Swaps in a minibinder against Aliarcobacter butzleri serine acetyltransferase

The starting design was a 64-residue, three-helix minibinder modelled against serine acetyltransferase from Aliarcobacter butzleri. Every structure and binding outcome below came from computation, and nothing was measured.

Target sequence: MFKDLLNILRIEKKNYIQDKNLFLVYLIEPRFRVNVYFRLGKYLSTKKNIFAKIYKKYLQNLLMIKYGFHTTFDVQIGIGLRIVHLGGINIHGNAIIGENFTVLDNVSIGQAKRRDGENVPTIGNDVYVGSCSKIVGKIKVGDNVTIGTMTLVNKDVADNQTVVGIPFKVISQ

Starting binder: DDDEDDEEDEDLQEELAEAFRRGHLIDPGALFAYLLLAAGAIEDPEFRRLARRFIRSALRRAAR

Predicted starting complex, target first:
């Protein structure tokens, strides 16, 4: 359990700075601090005592307020999360996101309708989401998809596609 | 690796546990730093010392 946490963080550290130890990267790279806090919060979610529950809420609020990374620790995000730009990131706790997910600033992943909490996206592996894009509703984004800047994704996207715009259009595959 | 490092890390573990039990909001970096020390994941002695200082600073801040 703890060994798995460190292994995940060793992999994710390399998305930012490869040649420095985990603690140094944590100190100097705020994007990696988000990875550390997110993975720590998920680890604490496996603990049932009241202190872990309170501390988990503190972490959730810290991520939201200081780093603009708003989610709950129920969210499933695979190994290799890469945050290119911090701020304005909102991911619904019921979302399922694969490995090597890359996300820029001001991205929302969630339900299309208010109080539609089970109707959230499933996103595959190796997906890139450009700034200011919204992925909404009960849709599937496949593997190896590139979502461009300012793109609304409200329909399924097949594997290996590049999509842009509002409404989105496939521009490469 | 020496007896003084092991003894200091045991002291830090107990201080962190006590702060947690008291409901203090410990800087999550201190928890991370301790986890790295406990796992032997910081090989450079200078960074091990820095991690320990970071934890003690966080404990002082949380106690205010």
């Amino acid at each position: 359990m703890f060994k798995d946490l460190l292994n995940i963080l060793r992999i994710e550290k390399k998305n930012y700075i490869q040649d420095k130890n985990l603690f140094l990267v944590y100190l100097i790279e705020p994007r990696f601090r988000v990875n550390v806090y997110f993975r720590l919060g998920k680890y604490l979610s496996t603990k049932k005592n009241i202190f872990a529950k309170i501390y988990k809420k503190y972490l959730q609020n810290l991520l939201m307020i200081k780093y603009g990374f708003h989610t709950t620790f129920d969210v499933q995000i695979g190994i290799g999360l890469r945050i290119v730009h911090l701020g304005g990131i909102n991911i619904h706790g019921n979302a399922i996101i694969g490995e090597n997910f890359t996300v820029l600033d001001n991205v929302s992943i969630g339900q299309a309708k208010r109080r539609d909490g089970e109707n959230v996206p499933t996103i595959g592996n190796d997906v890139y989401v450009g700034s200011c894009s919204k992925i909404v509703g009960k849709i599937k984004v496949g593997d190896n998809v590139t979502i461009g800047t300012m793109t609304l994704v409200n329909k399924d996207v097949a594997d290996n596609q590049t999509v842009v715009g509002i409404p989105f259009k496939v521009i490469s595959q | 690796d020496d007896d003084e490092d092991d003894e200091e890390d045991e002291d830090l573990q107990e201080e962190l546990a006590e702060a947690f039990r008291r409901g203090h909001l410990i800087d999550p970096g201190a928890l991370f730093a301790y986890l790295l020390l406990a796992a032997g994941a910081i090989e450079d002695p200078e960074f091990r010392r820095l991690a320990r200082r970071f934890i003690r600073s966080a404990l002082r801040r949380a106690a205010r």

The binder's second helix lay across a largely hydrophobic, helical surface. Binder P28 rested against target Y37, Y58, L59 and L62, and binder F32 against target L9, L22, Y26 and V36. The backbones of binder I26 and G29 hydrogen-bonded to target Y55 and Y26, respectively, while the third helix covered target F23, L24 and L27. Swaps always refer to binder residues, and each variant was built on and compared with the current lead, initially this design.

Variant 1. H24R+A39D+F47Q changed loop residue H24, which had no stable partner, A39, which touched target F2, and F47, which touched target L24. With these swaps included, the binder was predicted to track the current lead closely, and they were not kept. D39 met target L6 and formed a salt bridge with R10, Q47 hydrogen-bonded to target N21, and R24 remained unengaged. The new polar interactions may simply have offset the lost packing.

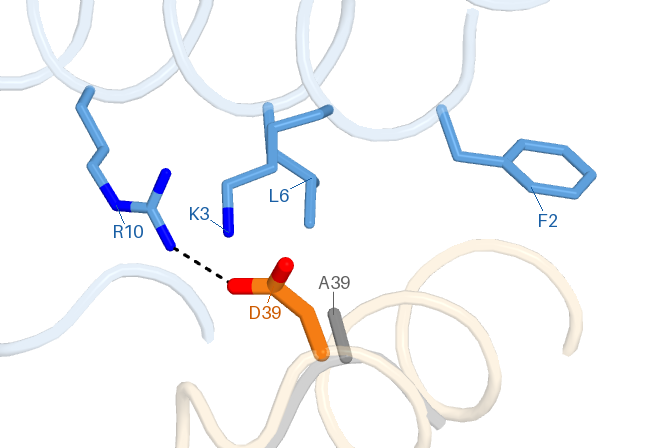
A39D beside target F2, K3, L6 and R10, with the old side chain gray, the new one orange and target residues blue. Only one of the repeated predictions is pictured each time, with dashes for its possible hydrogen bonds; some don't hold up in repeat predictions, and the text doesn't count them.

Variant 2. G29I+L35W altered two second-helix residues: G29, hydrogen-bonded through its backbone to target Y26, and L35, which lay against target F2. With both in place, the modelled binder appeared to underperform the current lead by a wide margin. No reliable binding arrangement emerged. Glycine lets a backbone approach closely, so isoleucine may have obstructed it, although the bulky tryptophan could also have contributed.

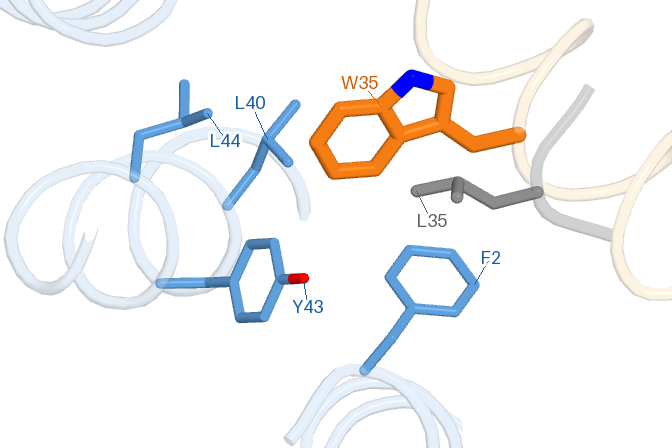
L35W with target F2, L40, Y43 and L44.

Variant 3. F20M+F54V replaced first-helix F20, against target Y55, and third-helix F54, against target F23 and L27. In the prediction, this mutant looked like a step backward. M20 only grazed target F51, and V54 only grazed target F23. Binder L25 also lost target Y58, and binder L36 lost target L22. Removing two broad rings probably loosened the packing at both ends of the interface.

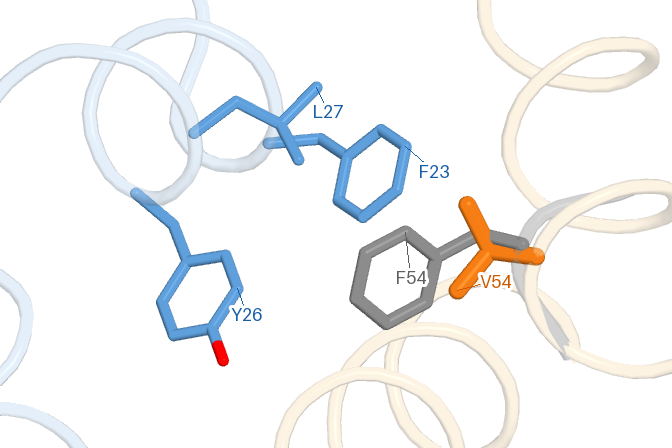
F54V with target F23, Y26 and L27.

Variant 4. F20Y+G29Y+L36F put new aromatic rings at the target Y55 contact, the backbone bond to target Y26, and second-helix position 36, which touched target L22 and F23. These swaps seemed to leave predicted affinity far lower. The binder could not be placed with confidence. Crowding at position 29 or 36 was plausible, but the effects were not separated.

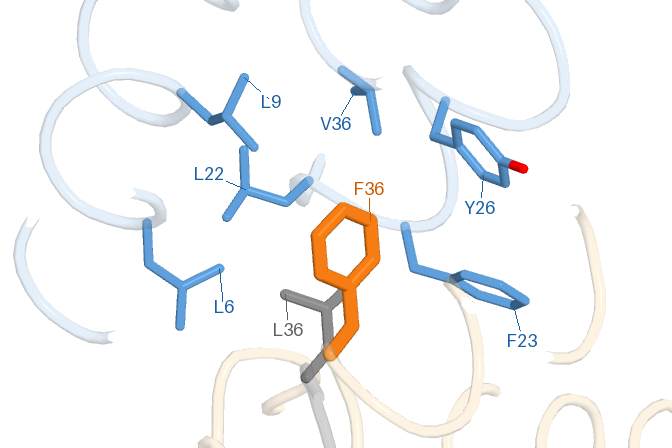
L36F with target L6, L9, L22, F23, Y26 and V36.

Variant 5. L31I+L35M exchanged two second-helix leucines, L31 against target Y55 and L35 against target F2. The pair pushed predicted binding upward, and this variant became the current lead. I31 kept target Y55 and added L40, while M35 reached target L5 and L6 as well as F2. Binder P28 gained target Y55, although binder A39 lost target F2. Isoleucine's branching and methionine's flexible reach probably fitted the hydrophobic surface better, but neither swap could be credited alone.

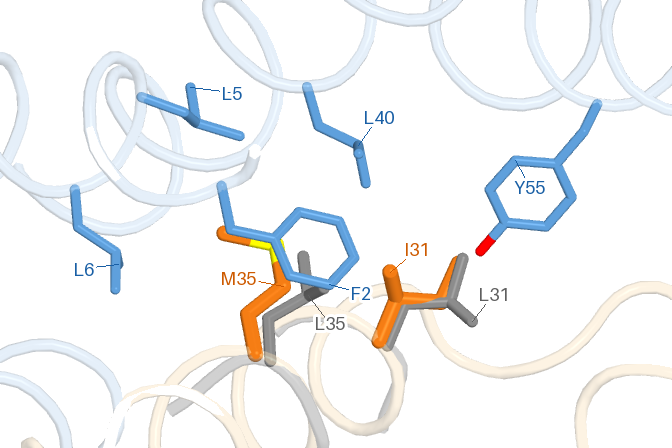
L35M and L31I with target F2, L5, L6, L40 and Y55.

Variant 6. G29I+M35V+F54W changed the glycine at target Y26, the methionine spanning target F2, L5 and L6, and the ring against target F23 and L27. In this variant, the binder's computed hold on the target was much weaker. No dependable complex was obtained. All three variants that gave position 29 a side chain had this result, suggesting a need for glycine, though each carried other swaps.

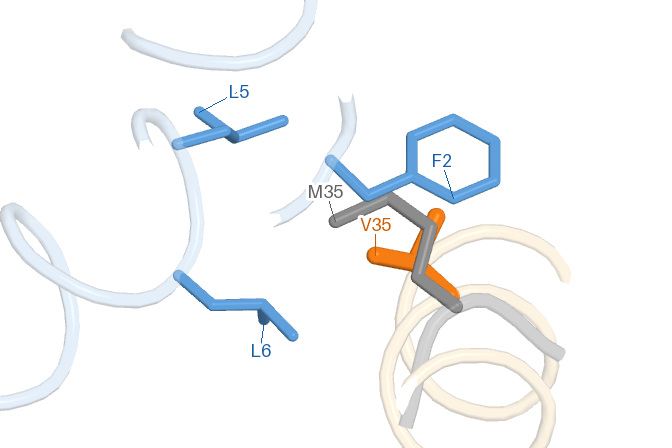
M35V with target F2, L5 and L6, the variant overlaid on the earlier design's pose.

Variant 7. I26A+I42T shrank two loop residues: I26, whose backbone bonded to target Y55, and I42, which lightly touched target F23. With these swaps included, the binder was expected to fall far short of the current lead. Its position became uncertain. Alanine can make the same backbone bond, so the earlier contacts offered little explanation; the isoleucines may have helped shape their loops.

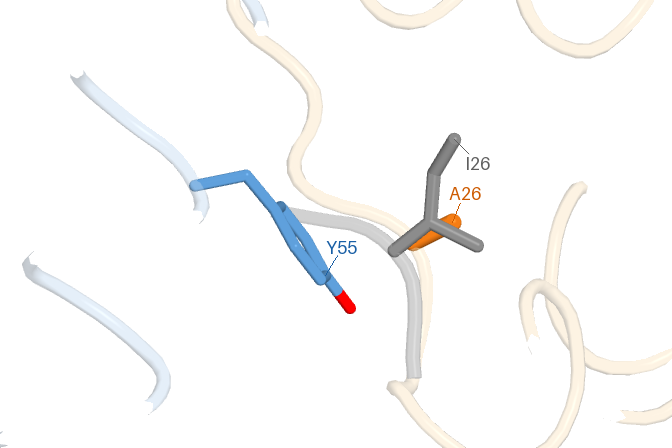
I26A with target Y55.

Variant 8. R21E+P28S replaced first-helix R21, against target F51, and P28, which began the second helix among target Y37, Y55, L59 and L62. With both in place, the binder appeared to trail the current lead badly in the prediction. No convincing pose remained. Serine lacks proline's rigid, nonpolar ring and probably filled this pocket poorly, though the charge reversal at position 21 may also have mattered.

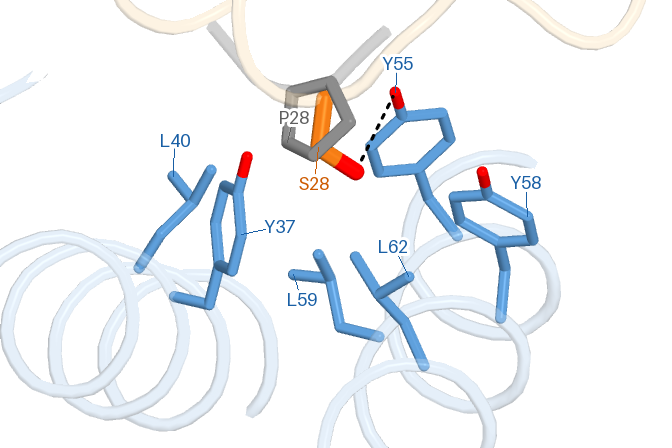
P28S with target Y37, L40, Y55, Y58, L59 and L62.

Variant 9. R21Y+L36W substituted aromatics for R21, at target F51, and L36, now against target L6, L22 and F23. The modelled mutant looked like a large step backward. It had no well-defined placement. Tryptophan, like phenylalanine earlier, may have been too large for position 36. However, both variants lacking R21 also lost their pose, so the cause remained open.

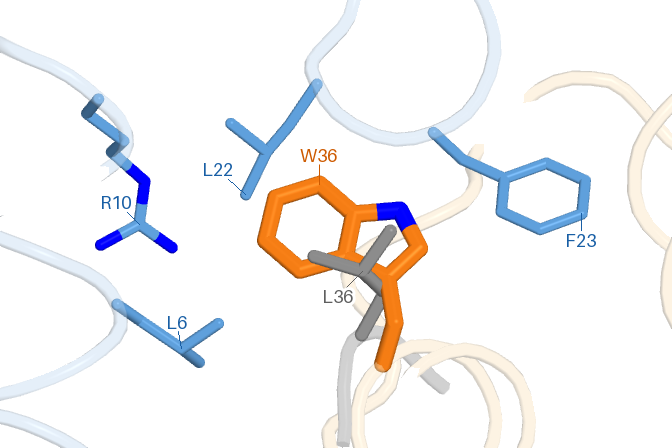
L36W with target L6, R10, L22 and F23.

Variant 10. F20M+F32Q removed the ring at target Y55 and that of binder F32, which lay among target L9, L22, Y26, V36 and the target's own F32. These swaps seemed to leave computed affinity much lower. The model found no trustworthy pose. F20M had been compatible with a pose in variant 3, so suspicion fell mainly on placing a polar amide in the hydrophobic center.

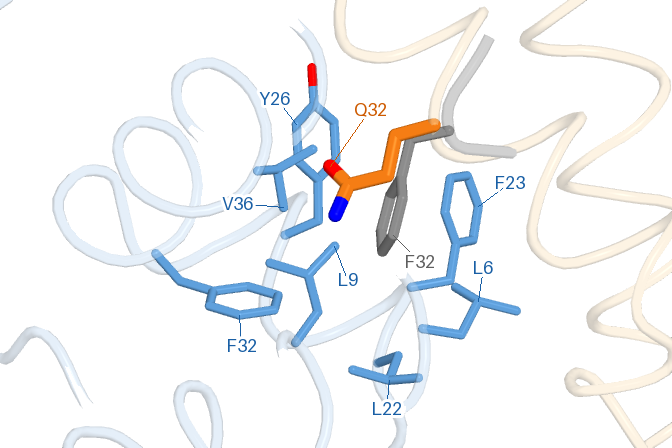
F32Q with target L6, L9, L22, F23, Y26, F32 and V36, the variant overlaid on the earlier design's pose.

Variant 11. D27E+F32V+L36K changed loop residue D27, which brushed target Y26, Y37 and Y55, along with the central ring and the leucine against target L6, L22 and F23. Together they pushed predicted binding sharply downward. The binder's placement was again unresolved. Valine probably left the ring's pocket underfilled, and lysine would have brought a charge into nonpolar surroundings.

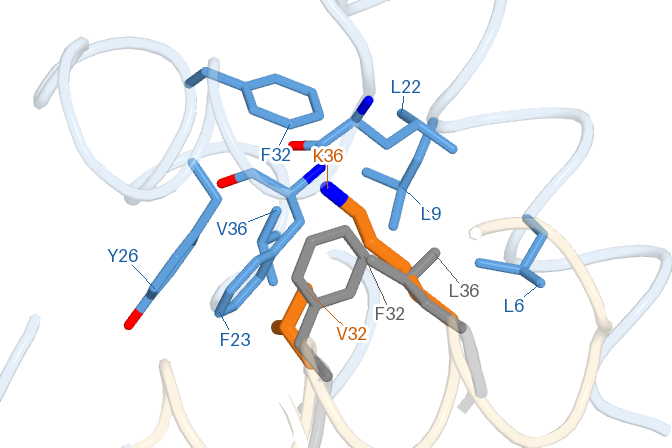
F32V and L36K with target L6, L9, L22, F23, Y26, F32 and V36, the variant overlaid on the earlier design's pose.

Variant 12. D27N+F47W neutralized the aspartate near target Y26, Y37 and Y55 and enlarged the third-helix ring against target L24. In this variant, the binder's predicted hold was essentially unchanged, and the current lead stayed. N27 kept the same light contacts, while W47 touched target F23 as well as L24. Both positions appeared peripheral enough to accept these changes.

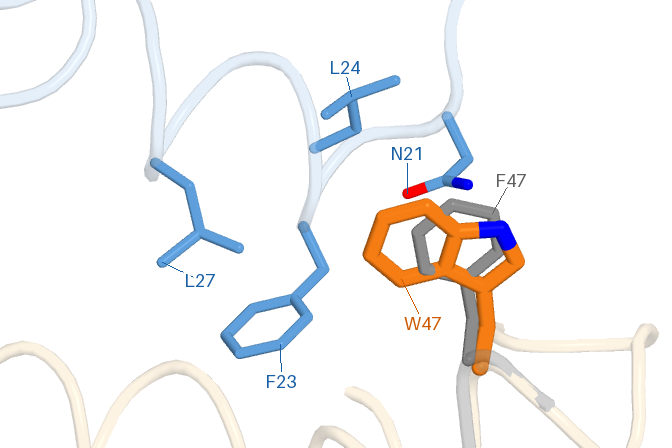
F47W with target N21, F23, L24 and L27.

Variant 13. L50A+F54H altered two third-helix residues that covered target F23, with F54 also reaching target L27. With these swaps included, the binder was predicted to underperform the current lead. A50 scarcely reached target F23, H54 kept it but lost L27, and binder P28 lost target Y55. Smaller or more polar side chains probably covered this hydrophobic patch less well.

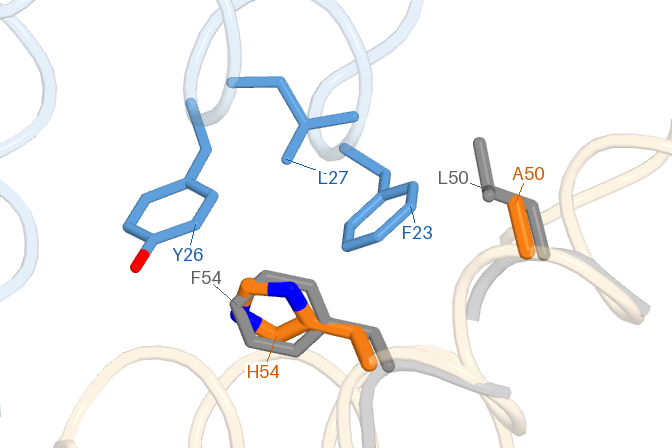
F54H and L50A with target F23, Y26 and L27.

Variant 14. F20M+Y34I+F47Q changed F20 at target Y55, second-helix Y34, which had no consistent partner, and F47 at target L24. With all three in place, the modelled binder appeared to rank far below the current lead. The pose shifted: M20 and Q47 had no stable contacts, I34 grazed target Y26, Y37 and L40, and binder P28 lost target Y55. Because F47Q had been tolerated in variant 1, F20M or Y34I seemed the likelier cause.

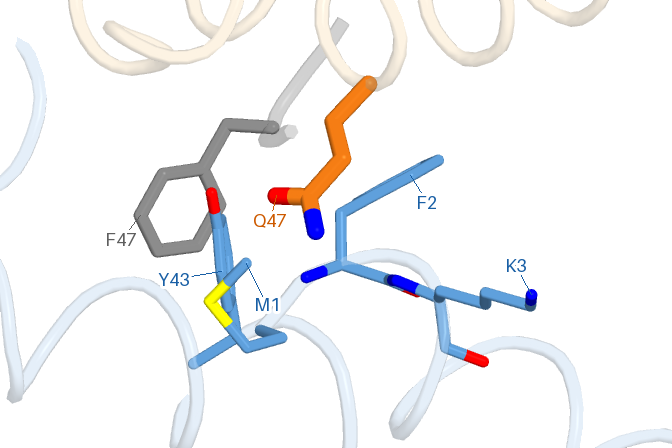
F47Q with target M1, F2, K3 and Y43, the old binder overlaid on the new pose.

Variant 15. M35Y+A41P+I42K replaced the methionine on target F2, L5 and L6 and two loop residues, A41 and I42, which lightly touched target R10 and F23, respectively. By prediction, the mutant looked like a major step backward. No credible complex formed in the model. A rigid ring may not have fitted where methionine did, while proline could have distorted the loop and lysine suited the nearby nonpolar surface poorly.

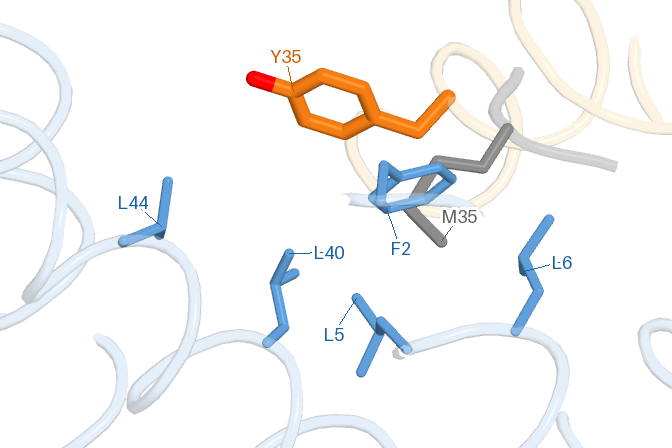
M35Y with target F2, L5, L6, L40 and L44.

Variant 16. M35L+A38P+F47Q restored leucine at the target F2, L5 and L6 contact, put proline at unengaged second-helix A38, and replaced the ring at target L24. The combination seemed to leave predicted affinity far lower. L35 reached only target F2, P38 remained unengaged, and Q47 bonded to target N21. Binder F32 gained target F23, but binder L50 lost it, and binder P28 lost target L62. Leucine's shorter reach and proline's disruption of the helix probably both contributed.

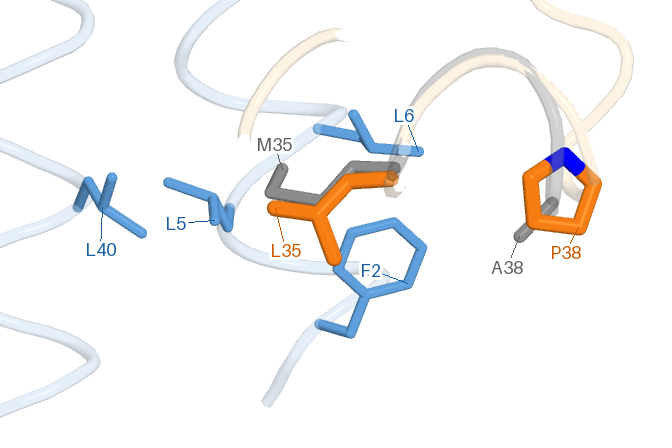
M35L and A38P with target F2, L5, L6 and L40.

Variant 17. A39E+I42L+P45A changed A39, which grazed target L6, I42, which grazed target F23, and P45, an unengaged third-helix residue. These swaps pushed computed binding upward, and the variant became the current lead. E39 hydrogen-bonded to the backbone of target F2 and lay against F2, K3 and L6. L42 settled against target N21 and F23, while A45 stayed unengaged. Binder F32 gained target L6 and F23, although binder P28 lost target Y55. Glutamate may have reached a backbone partner that the shorter aspartate had missed, and leucine apparently fitted more closely, but no swap was isolated.

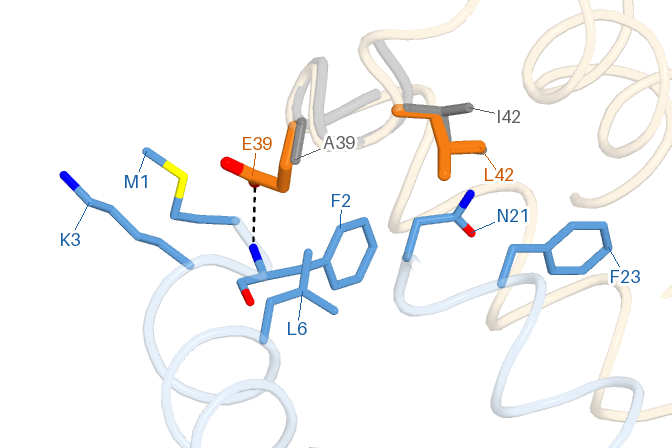
A39E and I42L with target M1, F2, K3, L6, N21 and F23.

Variant 18. I26T+I31L altered the loop residue backbone-bonded to target Y55 and restored leucine where I31 touched target L40 and Y55. In this variant, the binder's predicted hold was much weaker. T26 kept the backbone bond, L31 kept target L40 but lost Y55, and binder F20 gained target L44. These modest changes did not explain so large a drop. As with I26A, the loop may have needed isoleucine's hydrophobic bulk.

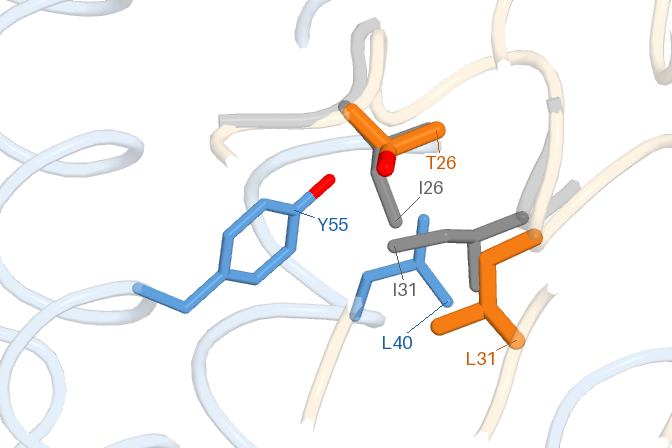
I26T and I31L with target L40 and Y55.

Variant 19. D11E+F47T changed first-helix D11, which had no stable partner, and F47, now against target N21 and L24. With these swaps included, the binder was expected to match the current lead, and they were not kept. E11 stayed unengaged, while T47 hydrogen-bonded to target N21 and touched F23. Position 47 again seemed able to trade aromatic packing for a polar contact.

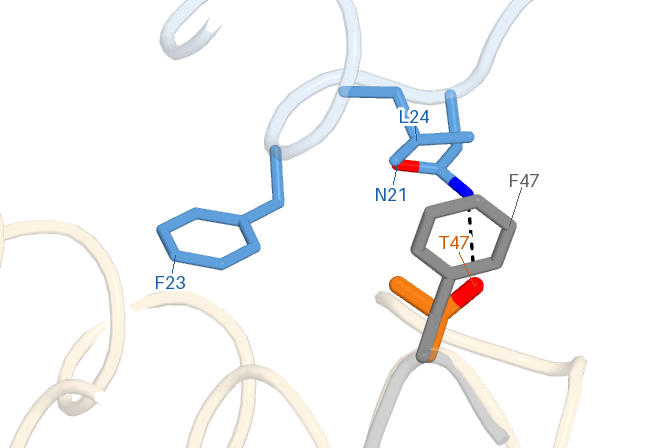
F47T with target N21, F23 and L24.

The best design overall was variant 17, carrying L31I+L35M+A39E+I42L+P45A. It was predicted to bind better than the starting design, with a confidently modelled interface.

Final binder: DDDEDDEEDEDLQEELAEAFRRGHLIDPGAIFAYMLLAEGALEDAEFRRLARRFIRSALRRAAR

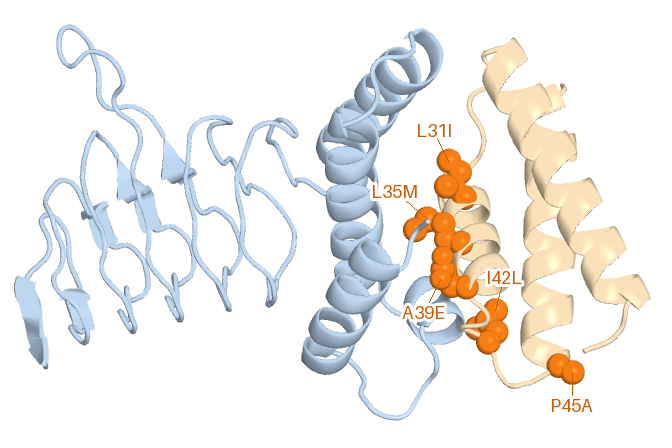
The whole final complex, with the target pale blue, the binder pale orange and side chains that differ from the start as orange spheres.

The predictions favored a closely fitted hydrophobic second helix: proline at 28 among target Y37, L59 and L62, glycine at 29 against target Y26, phenylalanine at 32 in the central pocket, and leucine at 36 against target L6, L22 and F23. Isoleucine at 31 suited target L40 and Y55, and flexible methionine at 35 suited target F2, L5 and L6. Around this core, they favored F20 and I26 near target Y55, L42, L50 and F54 over target F23, and glutamate at 39 reaching the backbone of target F2. Position 47 accepted aromatic or polar residues. Because swaps always came in groups, these preferences remained inferences. The predictions argued against a side chain at 29, rings at 35 or 36, smaller or polar replacements in the hydrophobic core, loss of R21, and new prolines in or just after the second helix.